A tryptophan in a loop near the target's C-terminal end lies in the middle of this site, with helices on one side and a lysine- and glutamate-bearing tail on the other. The target is a head-tail connector protein from Phyllobacteriaceae, possibly just one domain of it, and the binder is a 122-residue nanobody. All structures and all shifts in binding here come from prediction, not experiment.

Target: MAEPVTLADLKLFARIDDDAEDALITALGVSAREFIEQATGHTFDETAPERAKLAIKGLTAHWFENRTPLGTIPENGPPLPMHVRSIIHQLTDWTKLGEPEPTP

Starting nanobody: QVQLQESGGGLVQPGGSLTLSCAASGYTSSLLAMGWFRQAPGKENEGVAAIHLLVGITTYADSVKGRFTISRDNAKDTVYLRMNSLKPEDTAIYYCASAKGLDGGRMRPDYWGQGTQVTVSS

Predicted complex (target, then binder):
């Protein structure tokens, strides 16, 4: 299964014209996909809804502009963009609590 | 790692109210959800309420809807369960739980507290 958003699409969205940071942008894109998947409880591939792809692109661009040396979300960094948060809200299907086994 | 500490349990009369607190400490920036589960004597563990730590949406077991409210403080490291109109069937050990992500639209706990007893009796 392919990543829902290609490197070329990430660069186009962020208006990046050169190849100097391709490895970083790729890593941020993978990290953004994983974050959106964990936050919503869904998995995404190239067939993902367009708003999921938009959230991945937006989060990648946000992190690229505000990156730490590791390209991760710092504990006290800038908040997620409002449109990314709105898309996460829309995509999260939280209708059940589940039946987890107790740990204690 | 994350540690969870519950407080606020106790004995209350039917129709009464209690508020439970759960404070998280440690690597709390990894958490995406927190919630409450309960286990009554001789019964299976069941989910009670949960809150999504990024977007603030909540979910409740049908048995507690309209009576219980989950909320969090501005720091996001503490959640509360306000329990109103308590009934004897709400008697249980209440456990705080937290999760690093959702799975299939459900909270999948990674960390658990030690539990706090809530007893509703005349």

Numbering runs sequentially along each chain, without an antibody scheme. In the starting model, residues from all three CDRs meet that tryptophan, the target's Trp94. Each round alters the reference, meaning the leading design at that point.

## Round 1: H52F

The nanobody's His52, in CDR2, rests against target Trp94 and hydrogen-bonds to the backbone of target Ala39. With H52F, the design underperforms the reference in silico by a wide margin and is dropped. No reliable binding mode emerges. Phenylalanine keeps a flat ring but cannot form the hydrogen bond, which suggests that this position needs more than an aromatic surface.

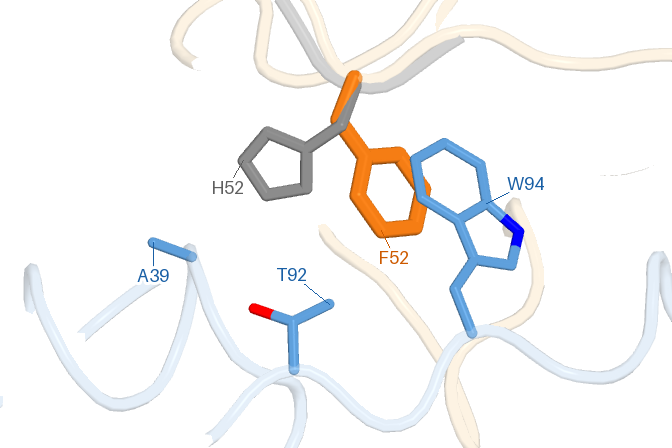
H52F laid onto the earlier design's pose near target Ala39, Thr92 and Trp94, with the old side chain gray, the new one orange and target residues blue. Throughout, dashed lines are the polar contacts of just the one model drawn; the discussion ignores those that don't recur across predictions.

## Round 2: G101H

G101H puts a ring on a CDR3 glycine that only grazes target Gln38. The variant underperforms in silico, so Gly101 stays. Its placement on the target is uncertain, and so faint an original contact explains little. The loop may need glycine's flexibility or lack room for a side chain.

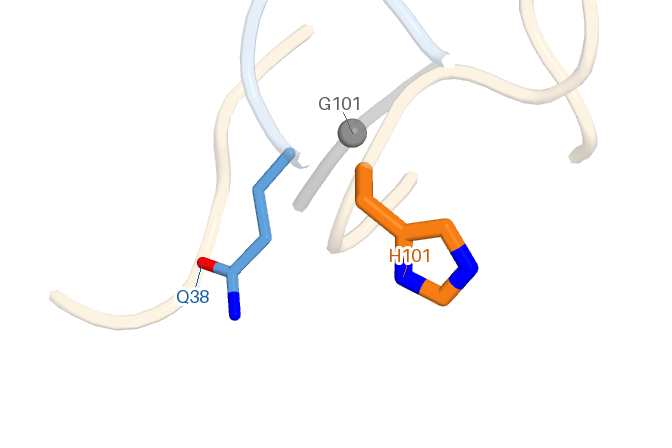
G101H beside target Gln38.

## Round 3: S29R + V55S

Ser29 in CDR1 hydrogen-bonds to target Glu75, while Val55 in CDR2 leans on Ile88 and His89 of a target helix. S29R + V55S underperforms badly in silico and is set aside. The complex cannot be modelled with confidence. Serine would weaken a hydrophobic contact and arginine adds bulk, but this round cannot separate the two.

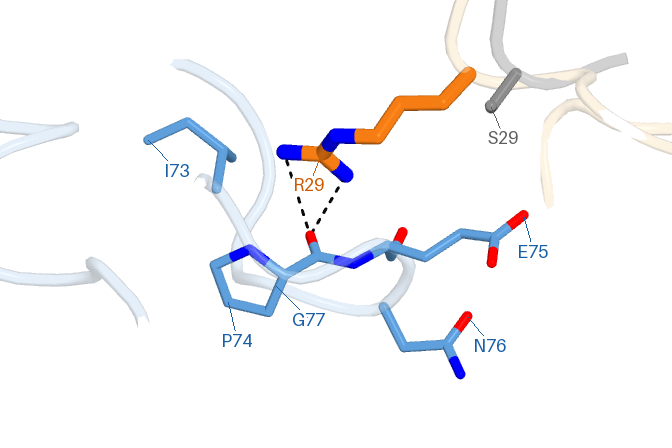
S29R beside the target loop from Ile73 to Gly77, including Glu75.

## Round 4: L32H + V55S

Here V55S, at the contact with target Ile88 and His89, is paired with a change to CDR1's Leu32, which lies against target Gln38 and Ala39. In silico, L32H + V55S heavily underperforms the reference, which stands. Again there is no trustworthy pose. Suspicion falls on V55S as the change common to both pairs, though a stiff, polar histidine at 32 could also be costly.

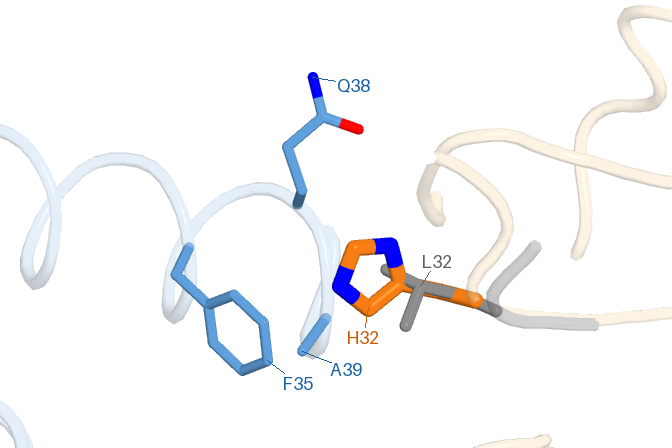
L32H with target Phe35, Gln38 and Ala39.

## Round 5: S29Y

S29Y moves the hydroxyl that bonds to target Glu75 from a short serine to the end of a large ring. The result is roughly level with the reference in silico, and Ser29 is retained. Tyrosine also touches Glu75 and hydrogen-bonds to it. This edge of the interface seems to have room for the ring but nothing more to offer it.

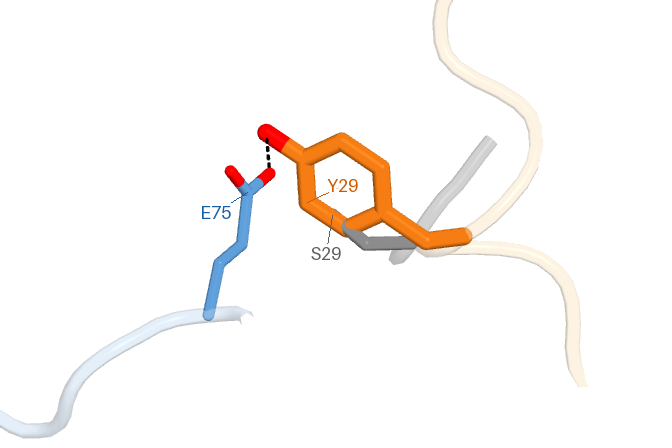
S29Y next to target Glu75.

## Round 6: H52R

H52R places a long, charged side chain where histidine bonds to the target's Ala39 backbone and contacts Trp94. It underperforms severely in silico and goes no further. The prediction finds no convincing way to dock it. Arginine can donate hydrogen bonds, so the likely trouble is fitting its length and charge into a space that suits a compact ring.

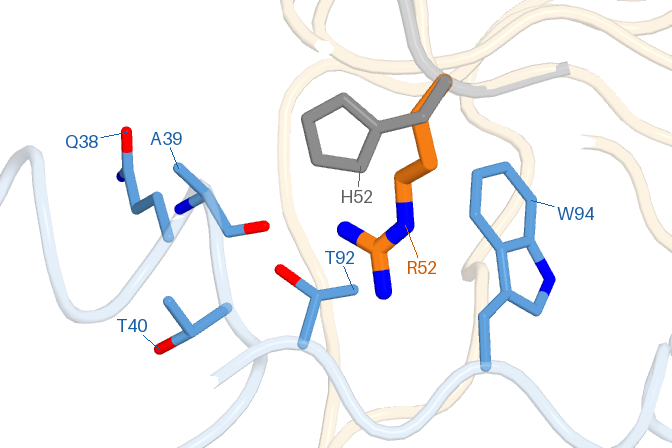
H52R laid onto the earlier design's pose, among target Gln38, Ala39, Thr40, Thr92 and Trp94.

## Round 7: I57V + P109K

Ile57 in CDR2 touches target His89, Thr92 and Trp94, whereas Pro109 in CDR3 has no consistent partner. I57V + P109K outperforms the starting design in silico and becomes the reference.

Valine keeps His89 and Trp94 but gives up Thr92, and Lys109 forms a salt bridge with target Glu101. The nanobody's Ala50 also picks up target Leu97, and its Arg106 reaches target Pro102. A positive charge facing the acidic tail is an appealing explanation, although neither change is tested alone.

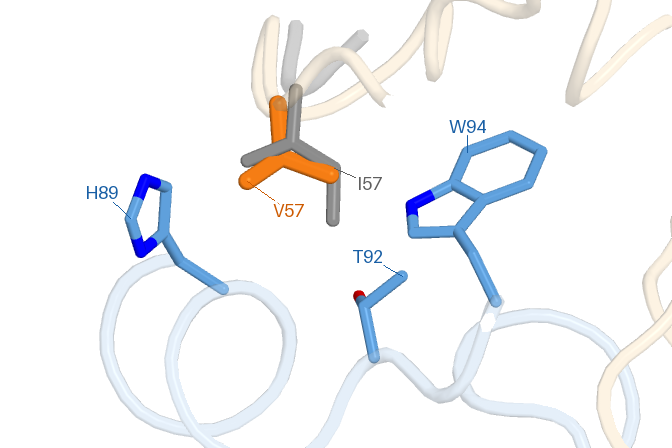
I57V against target His89, Thr92 and Trp94.

## Round 8: H52R

H52R is now made in the updated reference, where His52 touches target Thr92 as well as Trp94 and still bonds to the Ala39 backbone. Once more it greatly underperforms in silico, and histidine stays. With no dependable pose in either background, the difficulty probably lies in the local fit around position 52.

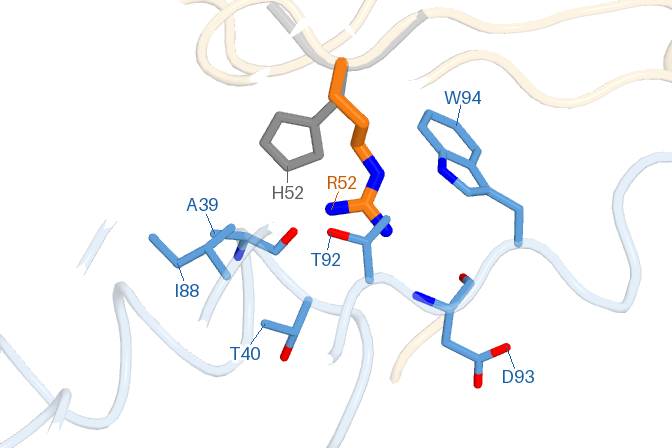
H52R laid onto the earlier design's pose, with target Ala39, Thr40, Ile88 and Thr92 to Trp94.

## Round 9: L32M

L32M exchanges the branched leucine beside target Gln38 and Ala39 for an unbranched chain. This design outperforms the reference in silico and replaces it. Met32 keeps Ala39 and, in this model, trades Gln38 for target Phe35. Its length and flexibility probably let it reach that aromatic ring, a good partner for methionine's polarizable sulfur.

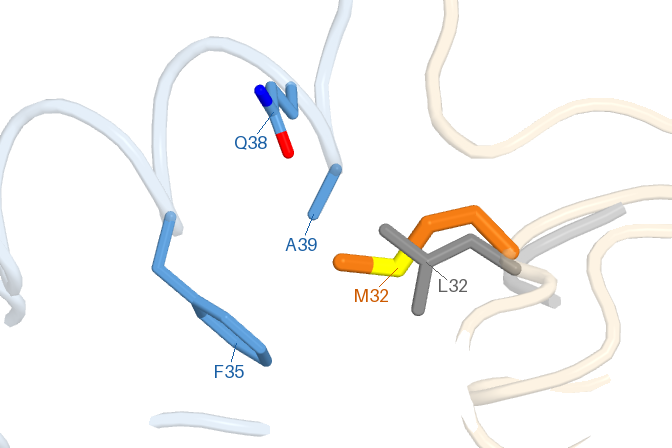
L32M with target Phe35, Gln38 and Ala39.

## Round 10: R106A

Arg106 in CDR3 is by now deeply engaged with the target's tail. It forms salt bridges with Glu99 and Glu101, hydrogen-bonds to the backbone of Lys96 and Pro100, and lies against Lys96 and Pro102. Shortened by R106A, the nanobody underperforms in silico, and arginine is kept.

Alanine merely brushes target Lys96, Leu97 and Gly98. The nanobody's Ala50 loses target Leu97, while its Ala33 and Leu54 gain target Trp94 and Ile88, respectively. That rearrangement apparently cannot make up for the lost charge pairing and hydrogen bonds.

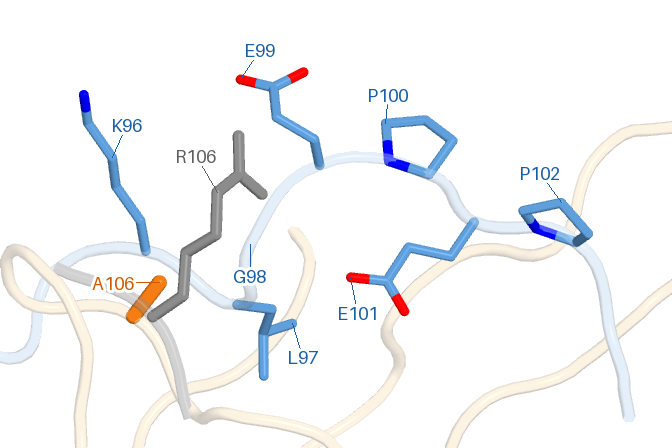
R106A along the target stretch from Lys96 to Pro102.

## Round 11: G105T + M107L + R108N

These changes all fall in CDR3. Gly105 uses its backbone to bond with target Asp93 and the main chain of Thr95 and Lys96, Met107 contacts target Trp94, and Arg108 skims target Gln38. G105T + M107L + R108N underperforms markedly in silico and is discarded.

Thr105 touches Asp93 without those hydrogen bonds, and neither Leu107 nor Asn108 holds a lasting contact. The neighboring Arg106 loses its links to target Glu99 and Pro100, though CDR1's Ala33 gains Trp94. A β-branched residue in place of glycine could distort the loop, but the other changes may share the blame.

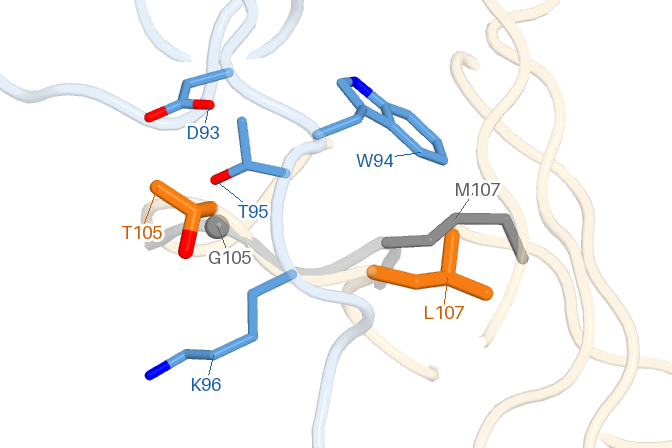
G105T and M107L near target Asp93, Trp94, Thr95 and Lys96.

## Round 12: L102F + G104E + G105S

In CDR3, Leu102 pairs its backbone with that of target Gln38 and touches Thr40 and Trp94. Gly104 pairs likewise with target Gly41, and Gly105 bonds to target Asp93, Thr95 and Lys96. The reference survives, as L102F + G104E + G105S strongly underperforms it in silico.

No credible complex is predicted. Backbone hydrogen bonds require a close approach, which added bulk at any of these positions could prevent.

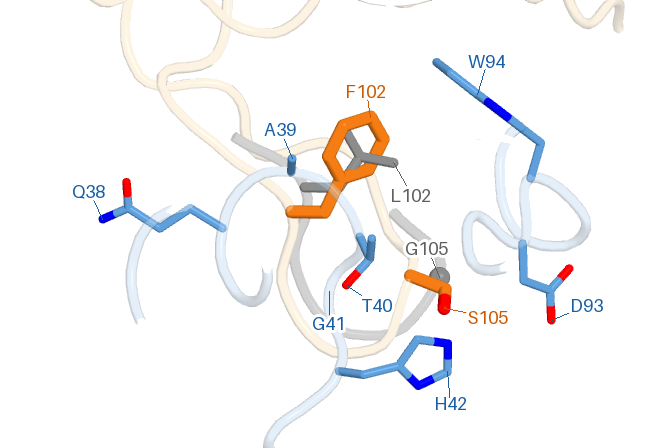
L102F and G105S with target Gln38 to His42, Asp93 and Trp94.

## Round 13: A33G

A33G removes a CDR1 methyl group that makes only glancing contact with target Trp94. In silico the glycine version underperforms, leaving alanine in place. Gly33 has no persistent target contact. So small a loss hardly explains the result, and the methyl may matter more for steadying the nanobody's own structure.

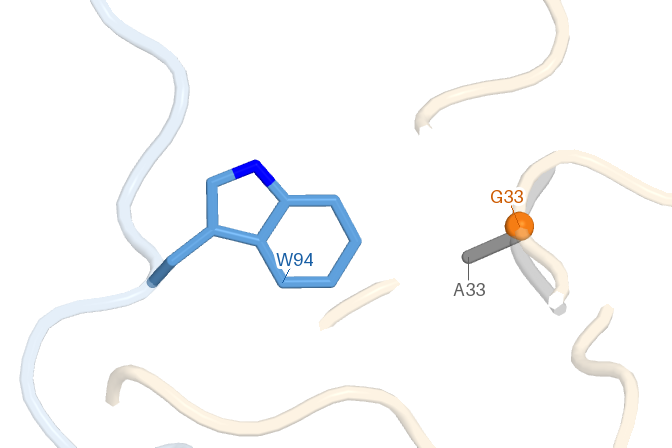
A33G near target Trp94.

## Round 14: T59W

Thr59 in CDR2 sits against target Trp94 and Leu97. T59W, which introduces a much larger side chain, outperforms the reference in silico and is carried forward.

The indole lies along the target from Thr95 to Glu99 and hydrogen-bonds to the Thr95 backbone. Elsewhere the nanobody's Ser29 regains its bond to target Glu75, its Val57 loses target His89, and its Arg106 comes close to the like-charged target Lys96. The gain probably reflects a broad ring covering an extended segment that threonine could only touch.

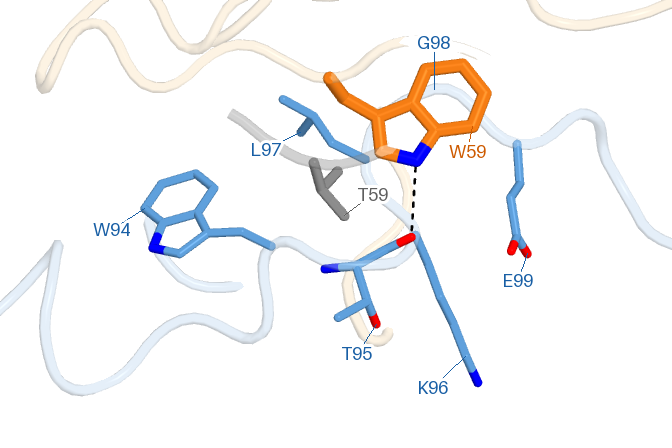
T59W alongside target Trp94 through Glu99.

## Round 15: M32K + L54I + R108K

In the current model, Met32 contacts target Phe35, Gln38 and Ala39, CDR2's Leu54 contacts target Phe35 and Leu80, and Arg108 hydrogen-bonds to target Gln38. Together, M32K + L54I + R108K outperform the reference in silico, giving a new one.

Lys32 lies against Phe35 and takes over hydrogen bonding to Gln38, while Lys108 has no regular partner. Ile54 keeps only Phe35, and the nanobody's His52 adds target Leu97. Lysine may offer methionine's reach with a useful polar tip, but the credit belongs to the set.

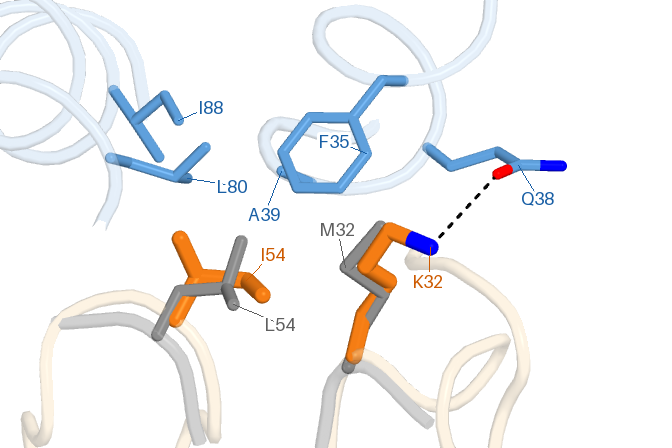
L54I and M32K among target Phe35, Gln38, Ala39, Leu80 and Ile88.

## Round 16: I54G + V57I + W59T

I54G removes the side chain touching target Phe35. V57I and W59T restore starting residues where valine meets target Trp94 and tryptophan spans target Thr95 to Glu99. The combination underperforms drastically in silico and is not adopted.

Its binding mode is left unresolved. W59T undoes a known predicted gain, yet earlier designs dock with both Ile57 and Thr59, so losing the side chain at 54 may well contribute.

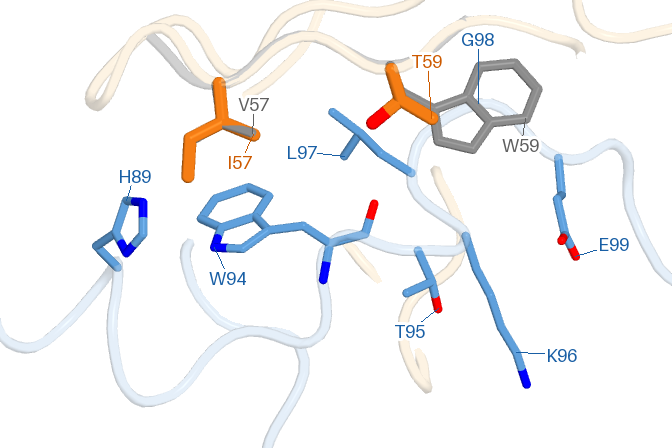
W59T and V57I laid onto the earlier design's pose, with target His89 and Trp94 to Glu99.

## Round 17: Y27N

Tyr27 in CDR1 is only just within reach of target Glu75. Y27N about matches the reference in silico, and tyrosine remains. Asparagine makes no sustained contact, consistent with a position that contributes little to the interface.

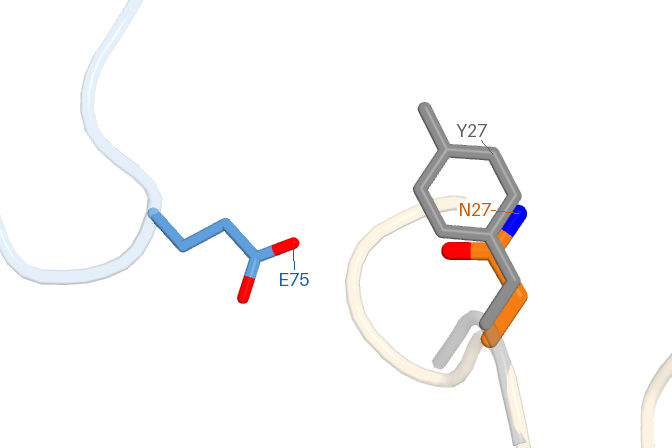
Y27N near target Glu75.

## Round 18: S29R

This time S29R comes alone, replacing the serine that hydrogen-bonds to target Glu75. It neither outperforms nor underperforms appreciably in silico, so the reference is unchanged. Arginine lightly brushes target Ile73, Pro74 and Glu75 without forming a salt bridge. Such tolerance further implicates V55S in round 3, although the background has since changed.

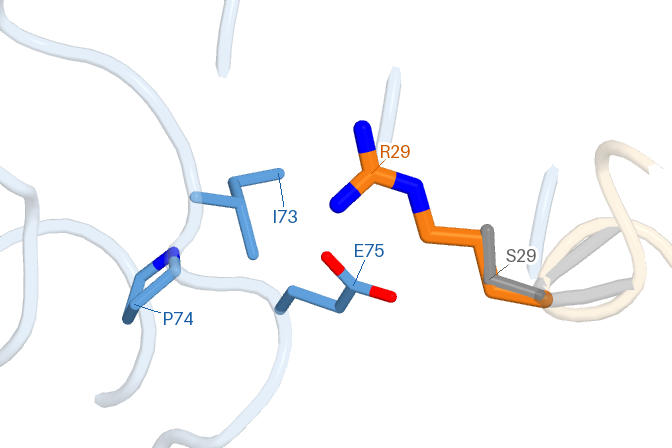
S29R beside target Ile73, Pro74 and Glu75.

## Round 19: V57W + W59Y

Val57 touches target Trp94, and Trp59 bonds to the target's Thr95 backbone while covering Lys96 to Glu99. With V57W + W59Y, the design underperforms in silico and the reference holds.

Trp57 contacts His89 as well as Trp94, and Tyr59 covers much the same stretch as tryptophan but lacks its hydrogen bond. CDR3's Gly104 also loses its backbone pairing with target Gly41. Either the missing indole bond or a shift caused by bulk at 57 could be responsible.

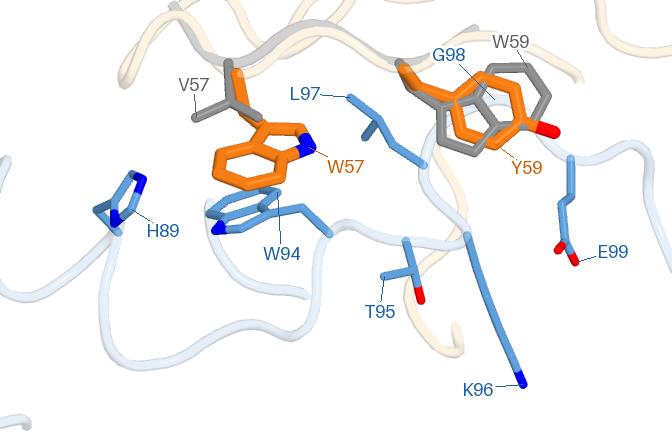
W59Y and V57W with target His89 and Trp94 to Glu99.

## The resulting design

The best design overall comes from round 15 and carries L32K + L54I + I57V + T59W + R108K + P109K. It far outperforms the starting nanobody in silico, with a confidently predicted interface.

Final nanobody: QVQLQESGGGLVQPGGSLTLSCAASGYTSSLKAMGWFRQAPGKENEGVAAIHLIVGVTWYADSVKGRFTISRDNAKDTVYLRMNSLKPEDTAIYYCASAKGLDGGRMKKDYWGQGTQVTVSS

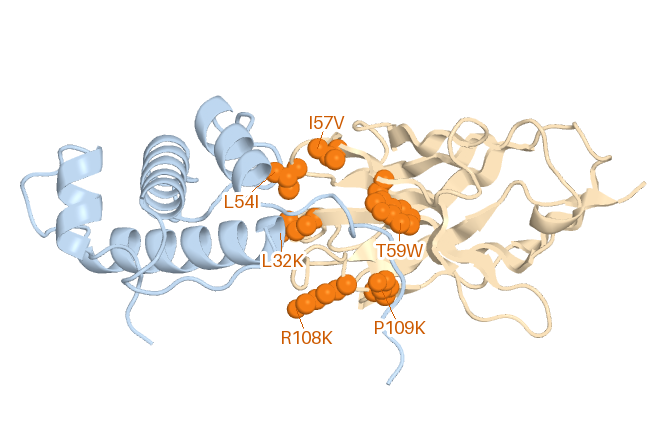
The whole final complex, with the target pale blue, the nanobody pale orange and side chains that differ from the start as orange spheres.

## What the predictions favor

At the center, the predictions favor histidine at nanobody position 52, bonded to the target's Ala39 backbone and touching Trp94 and Leu97. Around it they favor aliphatic side chains: Ile54 on target Phe35, Val55 on target Arg85, Ile88 and Trp94, and Val57 on Trp94, though none is tested alone. Position 32 suits a long, flexible chain that reaches target Phe35.

Along the target's tail, the models prefer tryptophan at nanobody position 59, for its broad face and its bond to the Thr95 backbone. They also prefer positive charge toward target Glu99, with Arg106 forming a salt bridge and Lys109 ending up bonded to its backbone. CDR3 attaches largely through main-chain hydrogen bonds, Leu102 to target Gln38, Gly104 to Gly41, and Gly105 and Met107 to Leu97, which argues for preserving its glycines.

The changes to avoid, by these predictions, are phenylalanine or arginine at 52, trimming Ala33 or Arg106, histidine at 101, and probably serine at 55 or added bulk at 102, 104 and 105. Nanobody positions 27 and 29 tolerate the substitutions tried, with no predicted gain.